# A nanobody against a capsular biosynthesis protein

The starting design is a nanobody that meets its target, a capsular biosynthesis protein or one domain of it, with all three CDR loops and part of its framework. All structures and binding effects here are computed estimates, untested by experiment.

Target sequence: MPQLTYCFDIDGTLCTNTEGDYEHAEPYPDVIAEVNRLFDDGHTIMLLSARGTTTGIDWRPATERQLAAWGVRYHVLHLGKPSADVYVDDKAINALTWRRDGFVSEAEALIMERKFSG

Starting nanobody sequence: QVQLQESGGGVVGPGGSLRLACAFSGRTSSVFIIAWFRQTPGEERDFVAAIGLSGGLTSYGDFVEGRFTITRDNAKNTVNLQMNFLKPEDTADYYCAAIPRNDYGGPDMYWGQGTQVTVSS

Computed backbone of the complex, before any changes:
């Protein structure tokens, strides 16, 4: 059974984007449920966040408490993601369209096919 | 614009306590996070503590180990840092910073001038 490593953003992906007002971030239960399904299916779940990158504030303890309260299952939380207006990457899928399309992505299917077909 | 003024620094013996205050003024409605940092000469700033708008969101640097408490009084536009069980390694200049909501062209952080804390061994 093929396993992938998924790397999810937090703000705007697992929860609302509050532009730094993290106390008022509201979780997206449907996205979290899908992340947890991927976890339960044996995939590796990494989280990568820009929280604190520009300010130098260590938001790790607060972020860990939030993720726990929301019931997010993950293997590793990485902070220090560069803050950017646009991320361009050949492995990226857009979280908004992924959610709207019922958690299906052509890009994900092609990545899976490439990795496991030889 | 946001202006910040620290106060409460001084000299204390090991195990002692100090209470730092940060008063902020100006466009205070745009300020949603206040943080404390500290710096010793020749080193980069260390994160000490941060507090969100409502006071419910807090974070502390690892070295704090439960000894410091940050609180916020929005009616008075002040943030306090209660520092207990002070150690010589806590000696530093302490700076408060205000993080505004993102707006185009504004700075990421506004800084005070700092207040010196000295813990004599």
């Amino acid at each position: 059974m093929p396993q992938l490593t998924y790397c999810f953003d937090i703000d705007g992906t697992l929860c609302t984007n509050t532009e730094g007002d993290y106390e008022h971030a509201e979780p997206y239960p449907d996205v979290i449920a899908e992340v947890n399904r991927l976890f339960d299916d044996g995939h590796t779940i990494m989280l990568l966040s820009a929280r604190g990158t520009t300010t130098g504030i260590d938001w790790r303890p607060a972020t860990e408490r939030q993720l726990a309260a929301w019931g997010v299952r993950y293997h590793v939380l990485h902070l220090g993601k560069p803050s950017a207006d646009v991320y361009v990457d050949d492995k990226a899928i857009n979280a908004l369209t992924w959610r709207r399309d019922g958690f299906v992505s052509e890009a994900e299917a092609l990545i899976m096919e490439r990795k496991f077909s030889g | 614009q946001v202006q910040l003024q620290e106060s409460g620094g001084g000299v204390v013996g090991p195990g002692g306590s100090l209470r730092l205050a940060c008063a902020f003024s100006g466009r205070t409605s745009s300020v949603f996070i206040i943080a404390w940092f500290r710096q010793t000469p020749g080193e980069e700033r260390d994160f000490v503590a941060a507090i969100g708008l409502s006071g419910g969101l807090t974070s502390y640097g690892d070295f704090v180990e439960g000894r410091f408490t940050i609180t916020r009084d929005n009616a008075k536009n002040t943030v306090n840092l209660q520092m207990n069980f002070l150690k010589p390694e806590d000696t530093a200049d302490y700076y408060c910073a205000a993080i505004p909501r993102n707006d185009y062209g504004g700075p990421d952080m506004y800084w005070g001038q700092g207040t010196q804390v000295t813990v004599s061994s």

Numbering runs sequentially along each chain, without an antibody scheme, and substitutions always refer to the binder.

The binder's Ile33, Ala35, Phe37, Phe47 and Ala50 gather around the target loop spanning Gly56 to Trp59. CDR2 reaches the target's helical residues Tyr22, Glu23 and Arg65. Nearby, the binder's Phe32 rests on target Gly20 and Asp21, and its Arg101 forms a salt bridge with Asp21.

## CDR2 and the surroundings of target Trp59

With S59R in place, the binder is predicted to bind far worse than the starting design. Binder Ser59 hydrogen-bonds to the backbone of target Asp58 and lies against Trp59, whereas the arginine candidate has no reliable pose. Despite the acidic neighbor, a long cation probably cannot replace a small hydroxyl so close to the target's main chain.

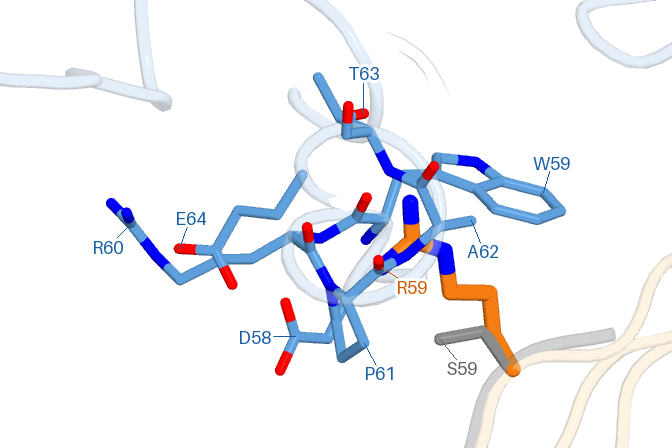
S59R overlaid on the earlier pose near target Asp58 and Trp59, with the old side chain gray, the new one orange and target residues blue. Throughout, dashed lines are the polar contacts of just the one model drawn; the discussion ignores those that don't recur across predictions.

As a result of L53I+L57V, predicted affinity falls sharply, and the pose becomes uncertain. Binder Leu53 only grazes target Glu23, but Leu57 nestles against Tyr22, Glu23 and Trp59. A shorter, β-branched valine may fail to reach across that patch, though either substitution could be responsible.

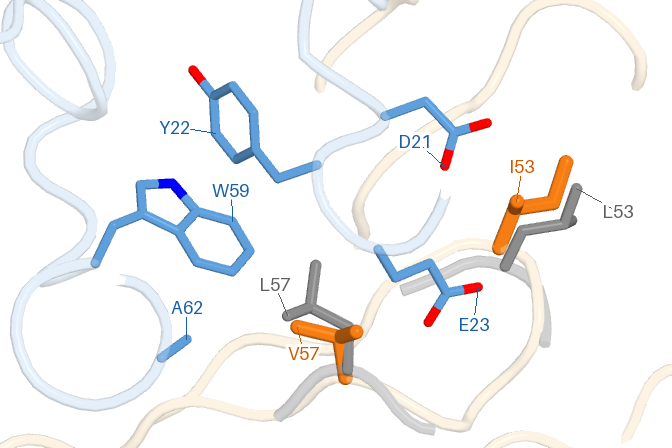
L53I+L57V beside target Tyr22, Glu23 and Trp59.

For I33T+Y104G, estimated affinity stays about level, and the starting design remains the current lead. Binder Thr33 touches target Trp59 as isoleucine does, and position 104 has no lasting contact in either form. The binder's Arg101 trades its salt bridge from target Asp21 to Glu19, while its Asn102 gains a backbone-to-backbone hydrogen bond with Glu19.

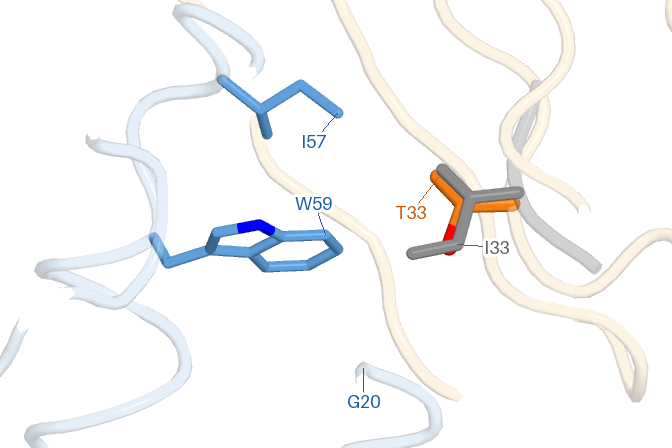
I33T among target Gly20, Ile57 and Trp59.

When G55Y is applied, the model expects stronger binding, and this candidate becomes the current lead. Binder Gly55 merely brushes target Glu23. Tyrosine lies against Glu23 and His24 and makes a backbone hydrogen bond to Glu23, as binder Leu53 now does too. The ring plausibly covers unused surface and steadies CDR2.

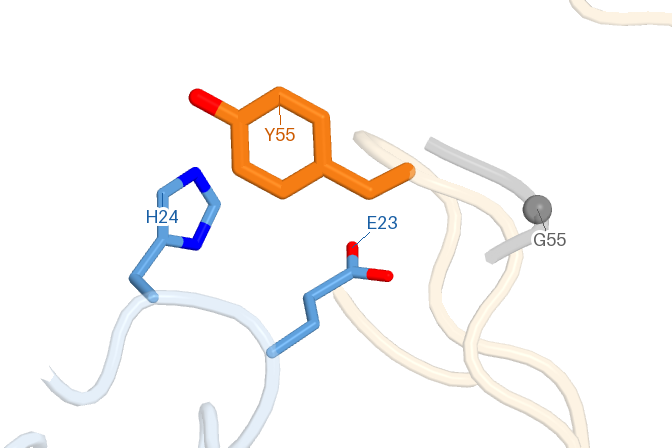
G55Y at target Glu23 and His24, with the old binder overlaid on the new pose.

With V31I+L57M in place, predicted binding improves, and both substitutions join the current lead. Binder position 31 has no persistent contact before or after. Met57 keeps what leucine has by this stage: packing against target Tyr22, Glu23, Trp59 and Ala62, and a backbone hydrogen bond to Glu23. Flexible methionine may fit more comfortably, but the unchanged contacts do not explain the gain.

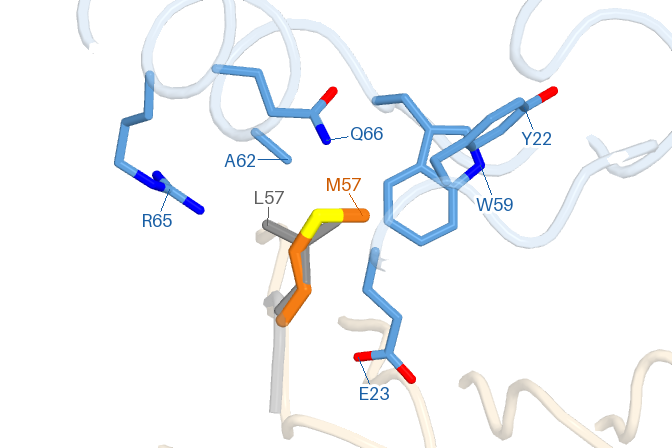
L57M among target Tyr22, Glu23, Trp59 and Ala62.

A50V+G52R brings a large drop in computed affinity and leaves no dependable pose. Binder Ala50 sits against target Ile57 and Trp59, and Gly52 just reaches Glu23. Both substitutions add bulk where the loop approaches the target, so crowding at either is a reasonable suspicion.

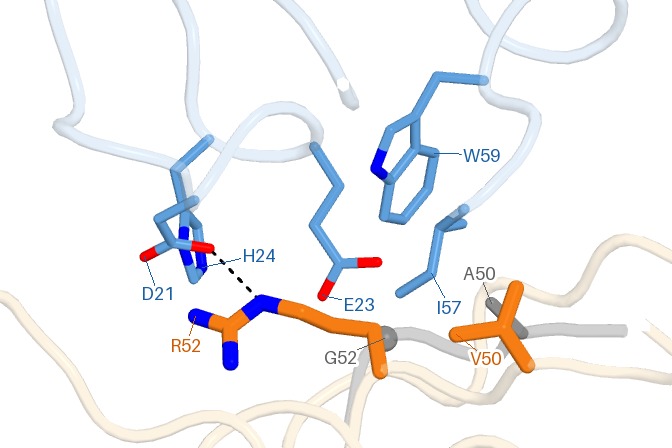
A50V+G52R near target Glu23, Ile57 and Trp59.

The reversion Y55G has lower predicted affinity than the current lead. Glycine keeps its own backbone hydrogen bond to target Glu23, but the ring's packing on Glu23 and His24 disappears, along with the backbone bonds from binder Leu53 and Ser54 to Glu23. This supports the inference that tyrosine organizes its neighbors.

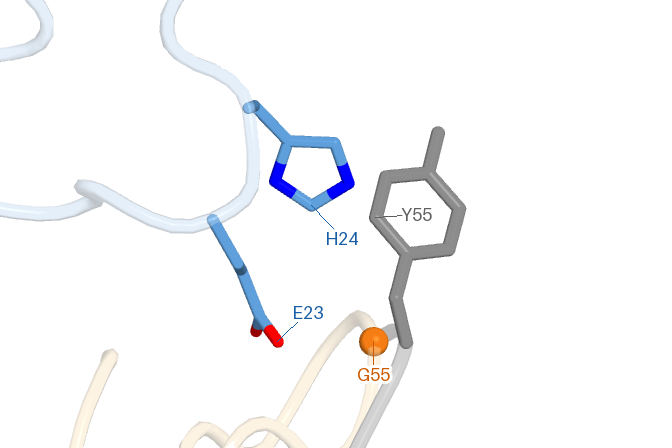
Y55G beside target Glu23 and His24.

## CDR3 and the neighboring loops

When P107K is applied, binding is expected to weaken. Neither proline nor lysine holds a contact with the target here, but binder Asp108 loses its packing against target Thr54. The effect may be indirect, through a change in the shape of CDR3.

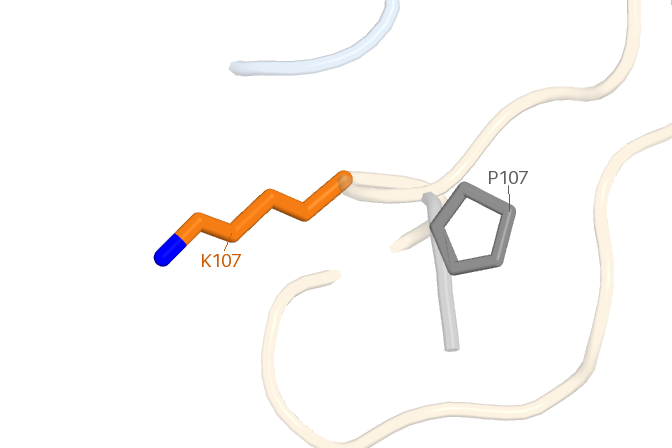
P107K with the old binder overlaid on the new pose and no target residue close enough to draw.

With I33K+N102Y in place, the binder is predicted to bind much worse, and its placement is unresolved. Binder Ile33 leans on target Trp59, while Asn102 only skims Glu19. Since threonine appears tolerated at 33, lysine's length and charge may be the difficulty, although the bulky Tyr102 could also contribute.

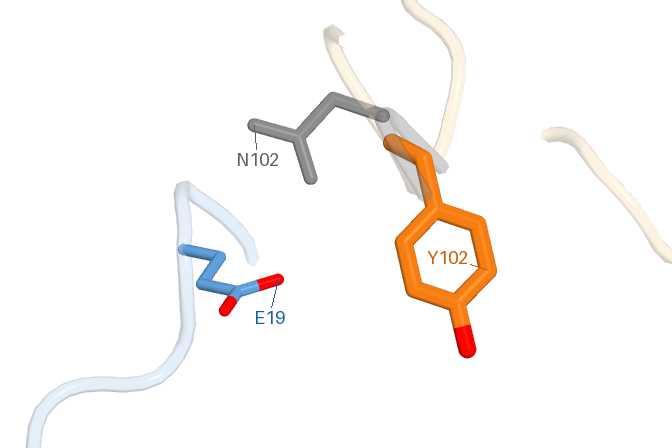
N102Y overlaid on the earlier pose near target Glu19.

After Y104G alone, computed affinity holds roughly steady, and the current lead keeps its tyrosine. Neither residue engages the target consistently, so this ring seems to contribute little to recognition.

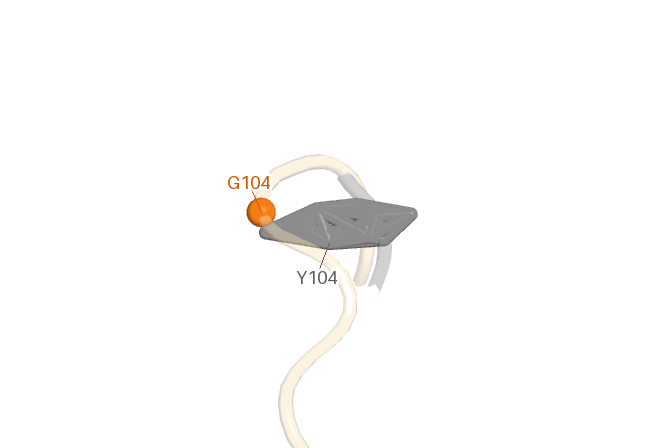
Y104G, with no target residue close enough to draw.

For Y55G+D108T, predicted affinity is far below the current lead. The ring's packing and the neighboring backbone bonds to target Glu23 vanish again. Binder Thr108 lacks aspartate's contact with target Thr54, and binder Ile99 leaves target Ile57, although binder Pro107 settles against target Thr54 and Thr55. The loss exceeds that of Y55G alone, suggesting an added cost from D108T.

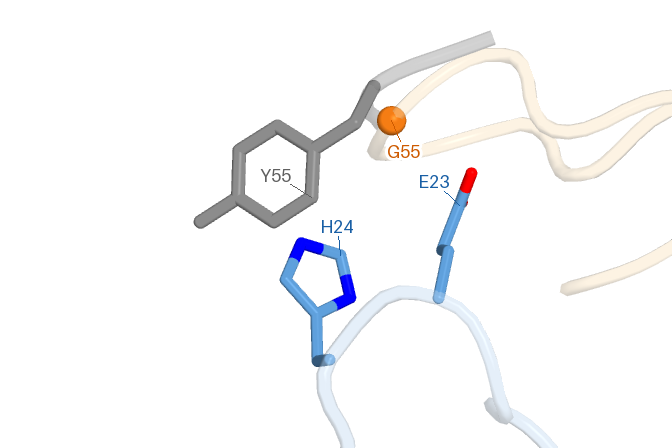
Y55G near target Glu23 and His24.

When F32Y+L53K is applied, the modeled interaction weakens. Binder Tyr32 retains phenylalanine's contact with target Asp21 but loses Gly20, perhaps because the hydroxyl shifts the ring. Binder Lys53 keeps the backbone hydrogen bond to target Glu23 without gaining a salt bridge. The two effects cannot be separated.

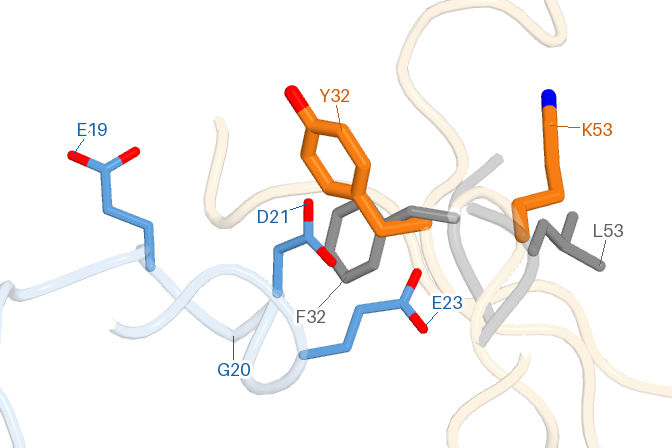
F32Y+L53K near target Gly20, Asp21 and Glu23.

With A50Y+D108G in place, predicted binding is far poorer, and no credible pose emerges. Tyrosine probably overfills the space that binder Ala50 occupies against target Ile57 and Trp59. Glycine at 108 also removes a side chain that touches target Thr54, so the cause may be shared.

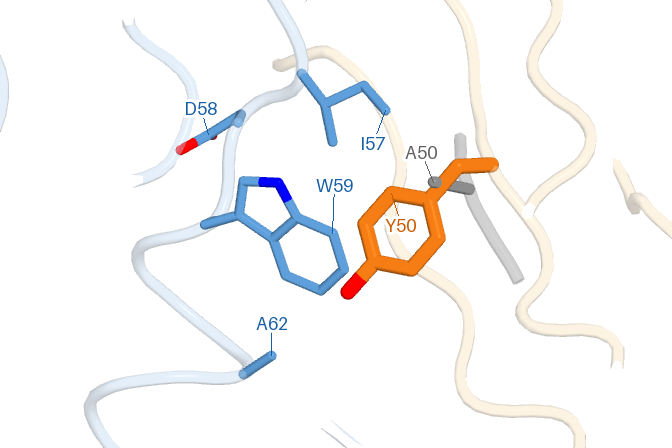
A50Y against target Ile57 and Trp59.

As a result of P100A+P107K, predicted affinity rises, and the pair enters the current lead. Binder position 100 stays without a stable contact, while Lys107 now lightly touches target Glu19, Gly20 and Thr54. Binder Met57 gains target Gln66, even as binder Ile99 and Asp108 let go of target Ile57 and Thr54, respectively. Because P107K alone is unfavorable, Ala100 makes the difference in this setting, perhaps by letting CDR3 relax. Its effect without Lys107 is unknown.

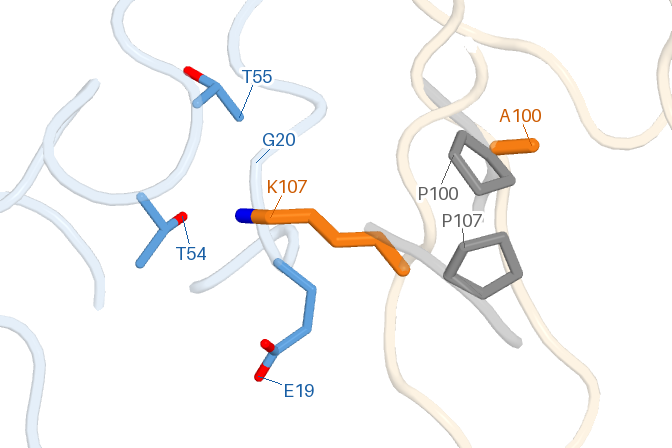
P100A+P107K near target Glu19, Gly20, Thr54 and Thr55, with the old binder overlaid on the new pose.

## The surfaces around target Ile57 and Glu23

For A35I+A50I, estimated affinity is greatly diminished, with no trustworthy pose. Both binder alanines touch target Ile57, and Ala50 also meets Trp59. Isoleucine preserves their nonpolar character, which points to size as the likely problem.

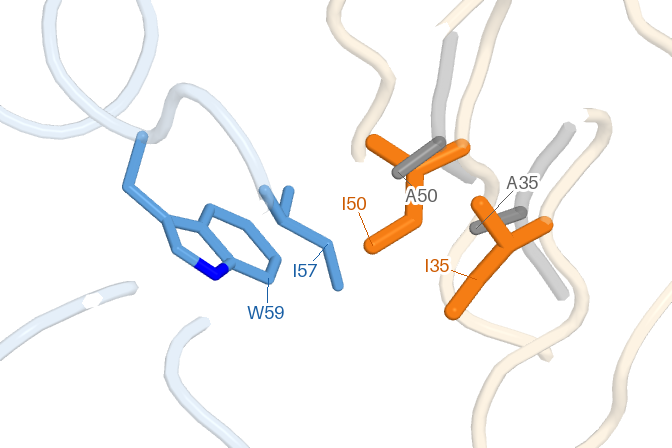
A35I+A50I facing target Ile57 and Trp59.

When S54A+M57E is applied, binding is expected to weaken greatly, and the model cannot place the binder with confidence. Alanine lacks the hydroxyl with which binder Ser54 can hydrogen-bond to target His24. Glutamate brings a negative charge to methionine's site, among the target's aromatic Tyr22 and Trp59 and acidic Glu23. Either change could plausibly disrupt CDR2.

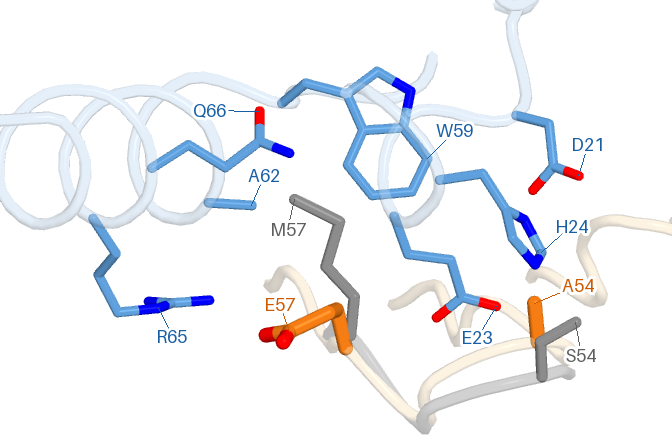
S54A+M57E overlaid on the earlier pose near target Glu23, His24 and Trp59.

## The whole interface

The best design overall carries V31I, G55Y, L57M, P100A and P107K. It is predicted to bind far better than the starting design, with a confidently modeled interface.

Final nanobody sequence: QVQLQESGGGVVGPGGSLRLACAFSGRTSSIFIIAWFRQTPGEERDFVAAIGLSYGMTSYGDFVEGRFTITRDNAKNTVNLQMNFLKPEDTADYYCAAIARNDYGGKDMYWGQGTQVTVSS

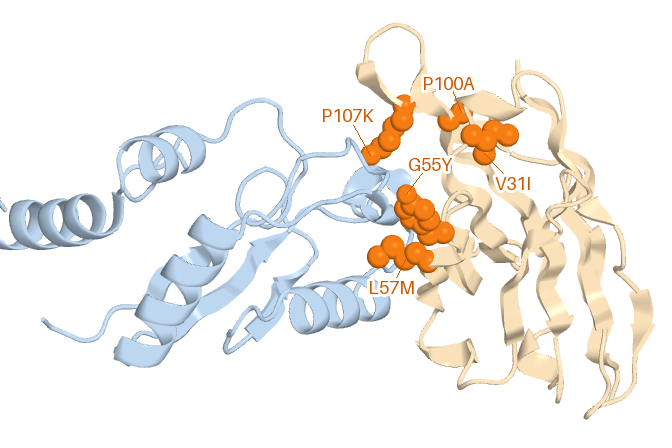
The final complex, with the target pale blue, the binder pale orange and side chains that differ from the start as orange spheres.

The predictions favor a close, largely nonpolar fit around target Ile57 and Trp59, supplied by binder Ile33, Phe37, Phe47 and the small Ala35 and Ala50. Every candidate that enlarges position 50 fares far worse, though always with a second substitution. Binder position 59 appears to need a small hydrogen-bonding residue such as serine, and arginine there is best avoided.

At target Glu23 and His24, the models favor backbone hydrogen bonds to Glu23 from binder residues 53 to 57, supported by an aromatic ring at 55 and accompanied by serine at 54. Binder position 57 suits a long nonpolar side chain such as methionine. Valine or glutamate there, like lysine at 33 and arginine at 52, occurs only in strongly disfavored pairs.

At the edge, the favored design keeps binder Phe32 on target Gly20 and Asp21, Arg101 paired with Asp21, and Ile99 and Met109 against target Thr55. Binder Tyr104 seems dispensable, while Lys107 is predicted to help only in the company of Ala100.